# Side-chain changes in a minibinder against hypoxanthine phosphoribosyltransferase

The binder covers a surface of hypoxanthine phosphoribosyltransferase formed by a helix, a short stretch of strand and the neighbouring loops. Nonpolar side chains lie along this surface, with charged ones at its edge. All structures and binding outcomes described here come from computation, not measurement.

Target sequence: MNNDIAKVLISEEQLQAKVAELGAQISRDYEGKDLLLVSILKGSVVFMADLMRAITEPCSIDFMVVSSYGGANTTSTGLVKIVKDLDQDLSGKDVLIVEDILDTGVTLSHLVPMLKLRRPNSVRLCTILSKPSRRKVDIEPDYCGFEVPDEFVVGYGLDYDEKYRNLPYVGVLKPEVYSK

Starting binder, 72 residues: GMSEEEKKKRRKELIKIAEEYIEEAKKYMPQIEEIYELLKIWLAQFKTVEELEDYVEYLKQILEILKRVAAQ

This is the structural model for those sequences.
């Protein structure tokens, strides 16, 4: 609901323009390559859908579902458990990971080796959002839409408690919604 | 819950299991020494029983992936 949003950080129009720009860059860089877009559900679903339609080279898509290990004091490790794995063989493919946001990077730092073991030709990272202030590991996107401040962002697939994913923009959630 | 002595014993056991899985994984990835070194570095970083149990499960997934790739 828009009433829960303190401010709009990135408008729908800004997102559309950036996705077109990223799609064009990726199309040029991957011309003639066997491009496979890989996303982790669910947050990336909106960005992946828009990005793949902005890519003019042949490409395939695939998805993973991952979870963390451990319980309520969930792991400081960021290790990933694969709940639903990729359907496709990655051998020789040029893999582009498509994510909604890169903040700490810890989860991706554990996932990337698991993909590399499958002998792809390359593994690169595309994110629509980045929070560099939150980074805990030496990982950066090869393609990045927007850097955002250390605020609670929702929309364009990003959620709070499974809400707000359908907002067509990226907004800052009001503190009273997530802080009690 | 586990006593502190039981936790210490369990940690030693889990570290040994993780080391064995890492060495087994190396058999399947002679060309990926970079990842082997990362697995050893991460083992040194995980301290609690809970962290080490999670890491052992992660290593099992690594082995499953490697065995699948080798069978292709």
């Amino acid at each position: 609901m828009n009433n829960d949003i303190a401010k709009v950080l990135i408008s729908e129009e800004q997102l559309q323009a950036k996705v077109a720009e990223l799609g064009a860059q990726i199309s040029r860089d991957y011309e003639g390559k066997d491009l496979l877009l890989v996303s982790i559900l669910k947050g990336s679903v909106v960005f992946m859908a828009d990005l793949m339609r902005a890519i003019t080279e042949p490409c395939s898509i695939d998805f993973m579902v991952v979870s963390s290990y451990g319980g309520a004091n969930t792991t400081s490790t960021g290790l990933v458990k694969i709940v639903k794995d990729l359907d496709q063989d990655l051998s020789g493919k040029d893999v582009l990971i498509v994510e909604d946001i890169l903040d700490t990077g810890v989860t991706l730092s554990h996932l990337v080796p698991m993909l590399k073991l499958r002998r792809p030709n390359s593994v690169r990272l595309c994110t629509i959002l980045s929070k560099p202030s939150r980074r805990k590991v030496d990982i950066e996107p090869d393609y990045c839409g927007f850097e955002v401040p250390d605020e609670f962002v929702v929309g364009y697939g990003l959620d709070y408690d499974e809400k707000y994913r359908n907002l067509p923009y990226v907004g800052v959630l009001k503190p009273e919604v997530y802080s009690k | 819950g586990m006593s502190e002595e039981e936790k210490k014993k369990r940690r030693k056991e889990l570290i040994k299991i993780a080391e064995e899985y890492i060495e087994e994984a190396k058999k399947y990835m002679p060309q990926i020494e970079e990842i082997y070194e990362l697995l050893k570095i991460w083992l040194a970083q995980f301290k609690t029983v809970e962290e080490l149990e999670d890491y052992v499960e992660y290593l099992k997934q690594i082995l499953e992936i490697l065995k699948r790739v080798a069978a292709q």

In the starting model, the binder's third helix runs across target Y69, L79, H110, M114, L117 and R118. Its second helix and the adjoining loops add contacts from target T77 at one end to L117 at the other. Each design below is built on and compared with the template, meaning the best design up to that point.

Design 1. Computationally, the binder carrying I32F binds far better than the starting template. Position 32 lies in the loop before the binder's second helix, where isoleucine rests against target L117 alone. Phenylalanine keeps that contact and extends to target K116 and R119. Although these residues end in charges, their stems are nonpolar, and the broad ring probably gains by covering them together with the leucine. I32F enters the template.

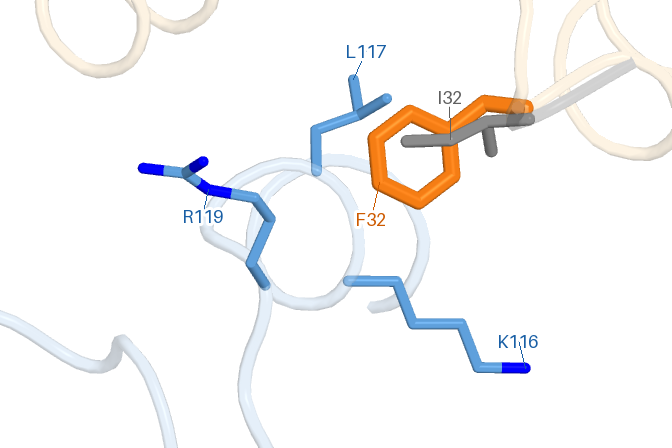
I32F beside target K116, L117 and R119, with the old side chain gray, the new one orange and target residues blue. In every panel, a dashed line is a polar contact in that particular model; the text counts only contacts that most of the models share.

Design 2. According to the prediction, the Y58I/I65V variant binds far worse than the template. Both positions are in the binder's third helix. Y58 lies against target Y69, L79, H110 and M114 and hydrogen-bonds to the H110 backbone, while I65 meets target M114 and R118. The variant cannot be placed reliably on the target. Both replacements are smaller and isoleucine cannot form the hydrogen bond, so the centre of the interface is plausibly left underfilled, though the two effects cannot be separated. Neither change is kept.

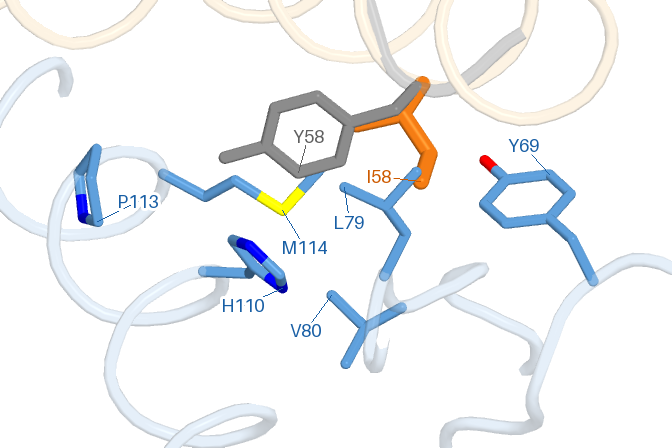
Y58I, with the variant laid onto the earlier pose, among target Y69, L79, V80, H110, P113 and M114.

Design 3. E37Q can be called neutral for predicted binding. Neither glutamate nor glutamine at this position in the binder's second helix makes a lasting contact with the target, so removing the charge appears to matter little. The template keeps E37.

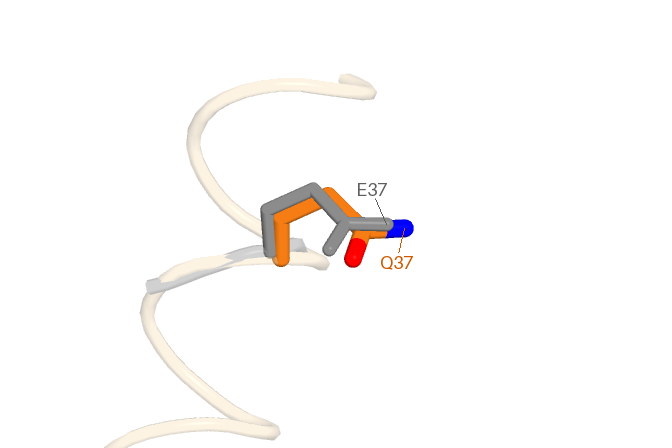
E37Q, with no target residue near enough to be drawn.

Design 4. Swapped into the template, M29L/Q31E boosts predicted binding. Both changes fall in the binder loop that carries F32. At position 29, methionine and leucine alike only graze target L117 and R119. Q31 has no persistent contact, whereas E31 forms a salt bridge with target R119. This pairing of opposite charges is the likelier source of the gain, but neither change is tested alone. Both are carried forward.

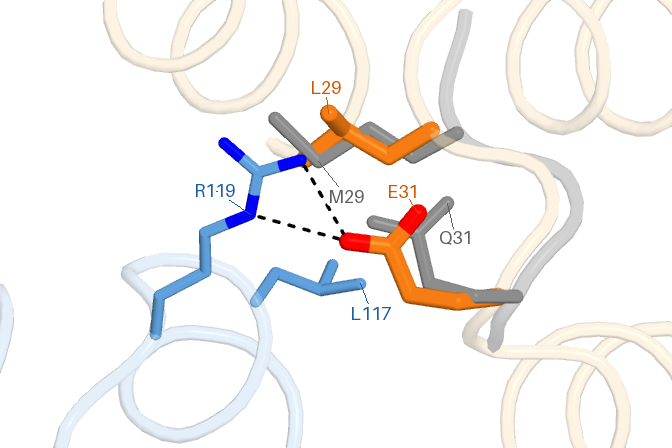
M29L/Q31E beside target L117 and R119.

Design 5. The predicted affinity of the F32Y/L66F variant comes out far behind that of the template. Binder F32 covers target K116, L117 and R119, and L66, in the binder's third helix, also presses on L117. With the changes, the model finds no dependable binding position. Tyrosine adds a polar hydroxyl to a largely nonpolar contact, and a second ring may crowd the space around target L117. Either could be responsible, and both are discarded.

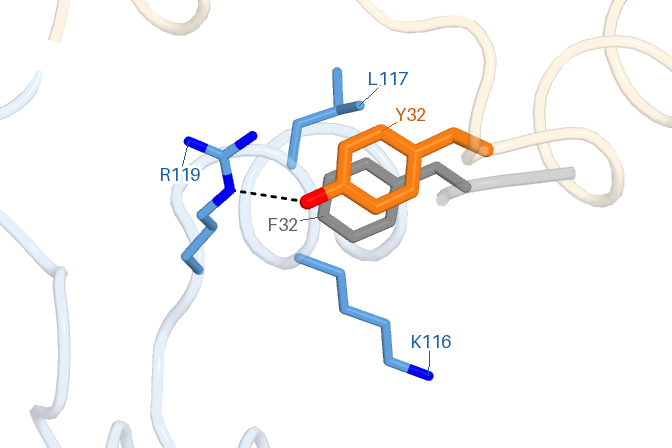
F32Y beside target K116, L117 and R119.

Design 6. With F46S/V69P, the binder's modelled hold on the target loosens greatly. F46, in the loop after the binder's second helix, covers target T77 and L79, and V69, late in the third helix, leans on target R118 and R119. Neither replacement maintains a contact. Serine is probably too small and polar to stand in for the ring, and proline tends to disrupt a helix. Binder L29 settles against target L117, but both ends of the interface have lost packing. The template stays as it is.

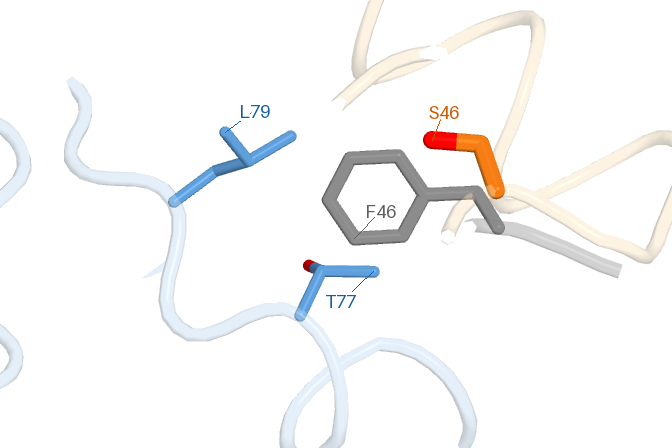
F46S with target T77 and L79.

Design 7. The binder carrying K8E/L39F is computed to bind better than the template. Position 8, in the binder's first helix, has no steady contact before or after. In the second helix, L39 also lacks one, but F39 reaches target P113. Aromatic rings sit well against proline, so this added packing is a reasonable explanation, although a longer-range effect of the charge reversal cannot be excluded. Both changes join the template.

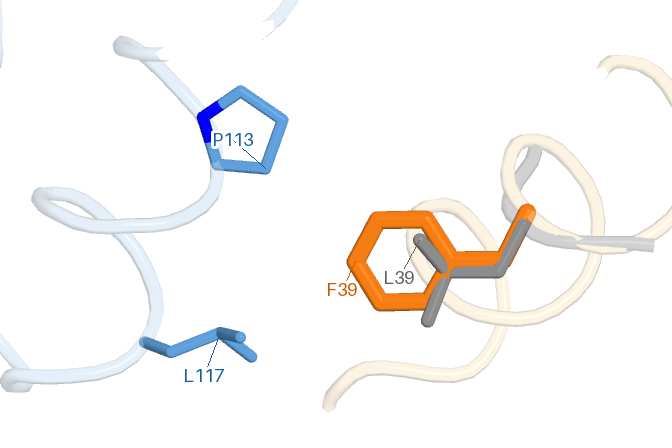
L39F near target P113 and L117.

Design 8. The prediction has the K27S variant binding about as well as the template. This position in the binder's first helix does not engage the target as either lysine or serine, which fits the lack of effect. The change is not adopted.

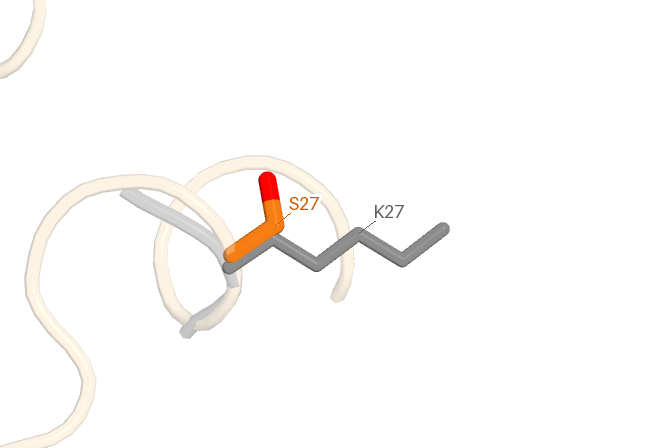
K27S, with no target residue within drawing range.

Design 9. Y55F rates as a large loss for predicted binding. The residue sits in the binder's third helix and lies against target L79 with or without its hydroxyl, so the contacts do not explain the result. The hydroxyl may support the binder's own structure or suit a partly exposed site, but this is conjecture. Y55 stays.

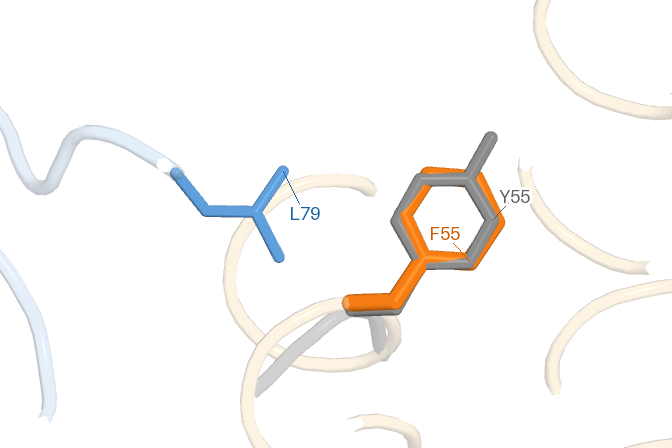
Y55F beside target L79.

Design 10. Introduced into the template, L38V/L66F severely impairs computed binding. L38, in the binder's second helix, only brushes target P113, while L66 contacts target L117. The variant's position on the target is left uncertain. Design 5 also contains L66F and fares similarly, which suggests that a ring fits poorly here. However, L66F is never tested alone, and valine at 38 could weaken the helix. Both leucines remain.

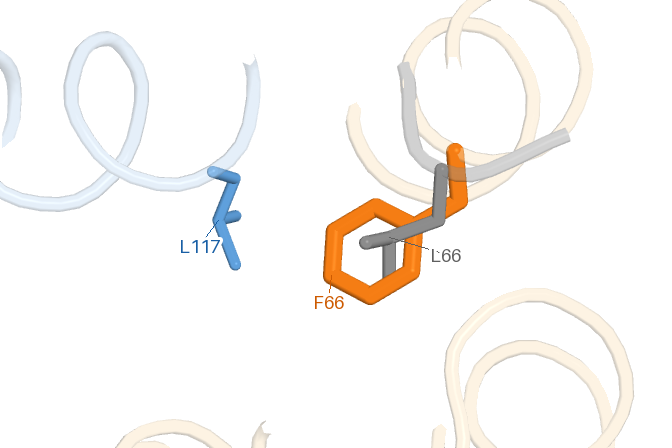
L66F beside target L117.

Design 11. Set against the template, the modelled affinity of K9A/K27S comes out roughly even. Both lysines belong to the binder's first helix, and neither they nor their replacements hold any contact with the target. As in design 8, positive charge here seems dispensable. The template is unchanged.

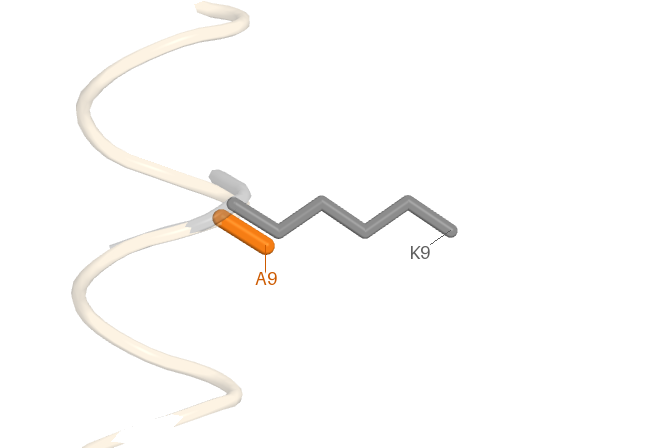
K9A, with no target residue close enough to show.

Design 12. With F46Q/Y58L, the predicted hold on the target weakens sharply. The changes remove the binder ring that covers target T77 and L79, along with the one that spans L79, H110 and M114 and bonds to the H110 backbone. No trustworthy model of the complex results. Glutamine is polar, and leucine has neither tyrosine's reach nor its hydroxyl. Together with designs 2 and 6, this points to a preference for aromatic residues at both positions, though neither is changed in isolation. F46 and Y58 are retained.

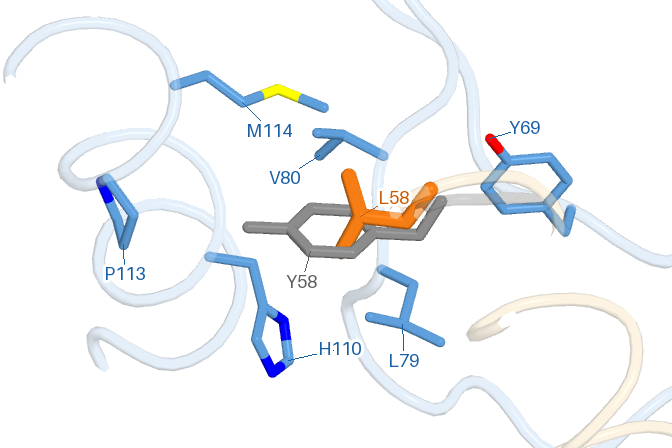
Y58L, with the variant laid onto the earlier pose, among target Y69, L79, V80, H110, P113 and M114.

Design 13. In the computation, the binder carrying K26R binds comparably to the template. The change preserves a positive charge in the binder's first helix, and neither side chain has a stable contact with the target. K26 is kept.

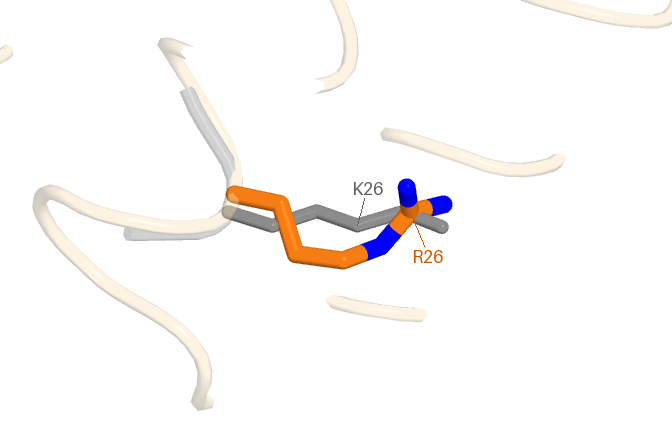
K26R, with no target residue nearby to draw.

Design 14. The F32S variant is predicted to bind far worse than the template. Serine loses the hold that the loop's phenylalanine has on target K116, L117 and R119. The salt bridge from binder E31 to target R119 also disappears, as does the contact between binder F39 and target P113. Because this is a single change, it suggests that the ring at 32 helps to seat the neighbouring side chains as well as making its own contacts. F32 remains.

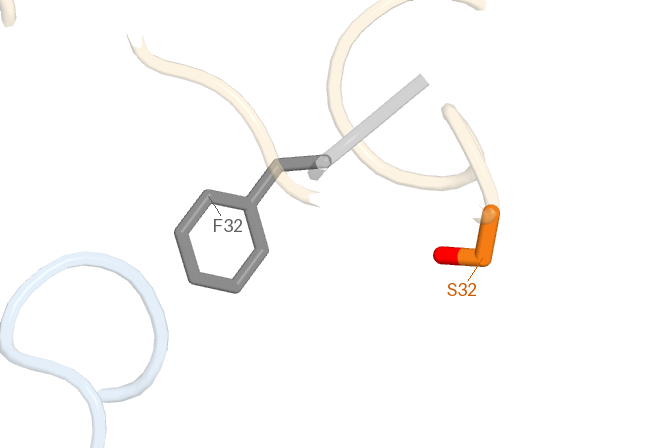
F32S, with the old binder laid onto the new pose and no target residue close enough to be drawn.

Design 15. L29I/E50D counts as a loss for predicted binding. In the binder's loop, L29 lightly touches target L117 and R119, whereas I29 packs against R119 alone. Position 50, in the third helix, has no steady contact as either acid. These contacts offer no clear explanation, although the branched isoleucine might reshape the loop, and aspartate is generally less suited to helices than glutamate. Neither change is taken up.

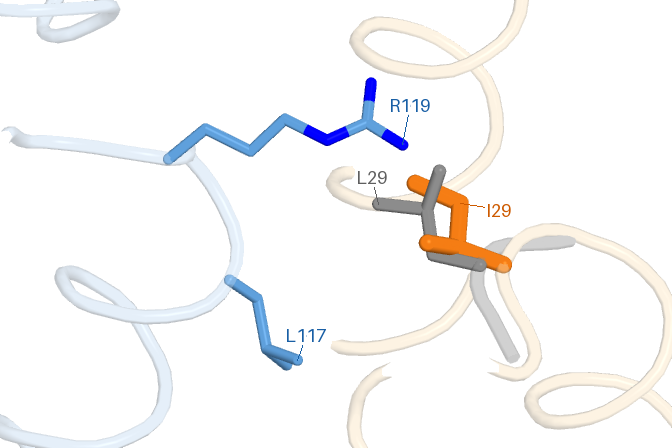
L29I near target L117 and R119.

The best overall is design 7, which differs from the start by K8E/M29L/Q31E/I32F/L39F. It is predicted to bind far better than the starting binder, and its interface is modelled with confidence.

Final binder: GMSEEEKEKRRKELIKIAEEYIEEAKKYLPEFEEIYELFKIWLAQFKTVEELEDYVEYLKQILEILKRVAAQ

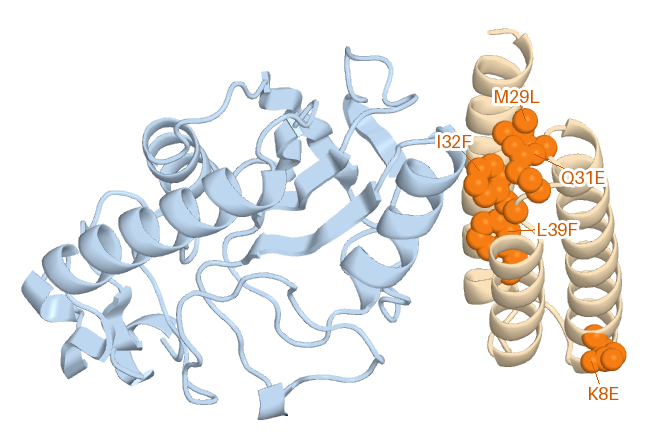
The final complex, with the target pale blue, the binder pale orange and side chains that differ from the start as orange spheres.

The predictions favor a binder that covers the nonpolar face of the target helix and meets the charges at its edge. The clearest preference is for phenylalanine at binder position 32, over target K116, L117 and R119, where isoleucine does much less well and serine loses the contact. An acid at 31 for target R119 and a ring at 39 for target P113 also appear useful, although each arrives with a second change.

Elsewhere, the favored design keeps the aromatic binder residues W42 against target S109 and H110, F46 and Y55 around target L79, and Y58 bonded to the target H110 backbone. Aliphatic binder residues I35, I62, I65, L66 and V69 line the stretch from target P113 to R119. Binder Q61 hydrogen-bonds to target Y69 and the V80 and I82 backbone, and binder R68 pairs with target D85, though neither is varied here.

The predictions argue against shrinking F32 or removing the hydroxyl of Y55. With less certainty, because the changes come in pairs, they also disfavor nonaromatic residues at 46 and 58, a ring at 66 and proline at 69. The changes tried at binder positions 9, 26, 27 and 37, which make no steady target contact, leave predicted binding about where it is.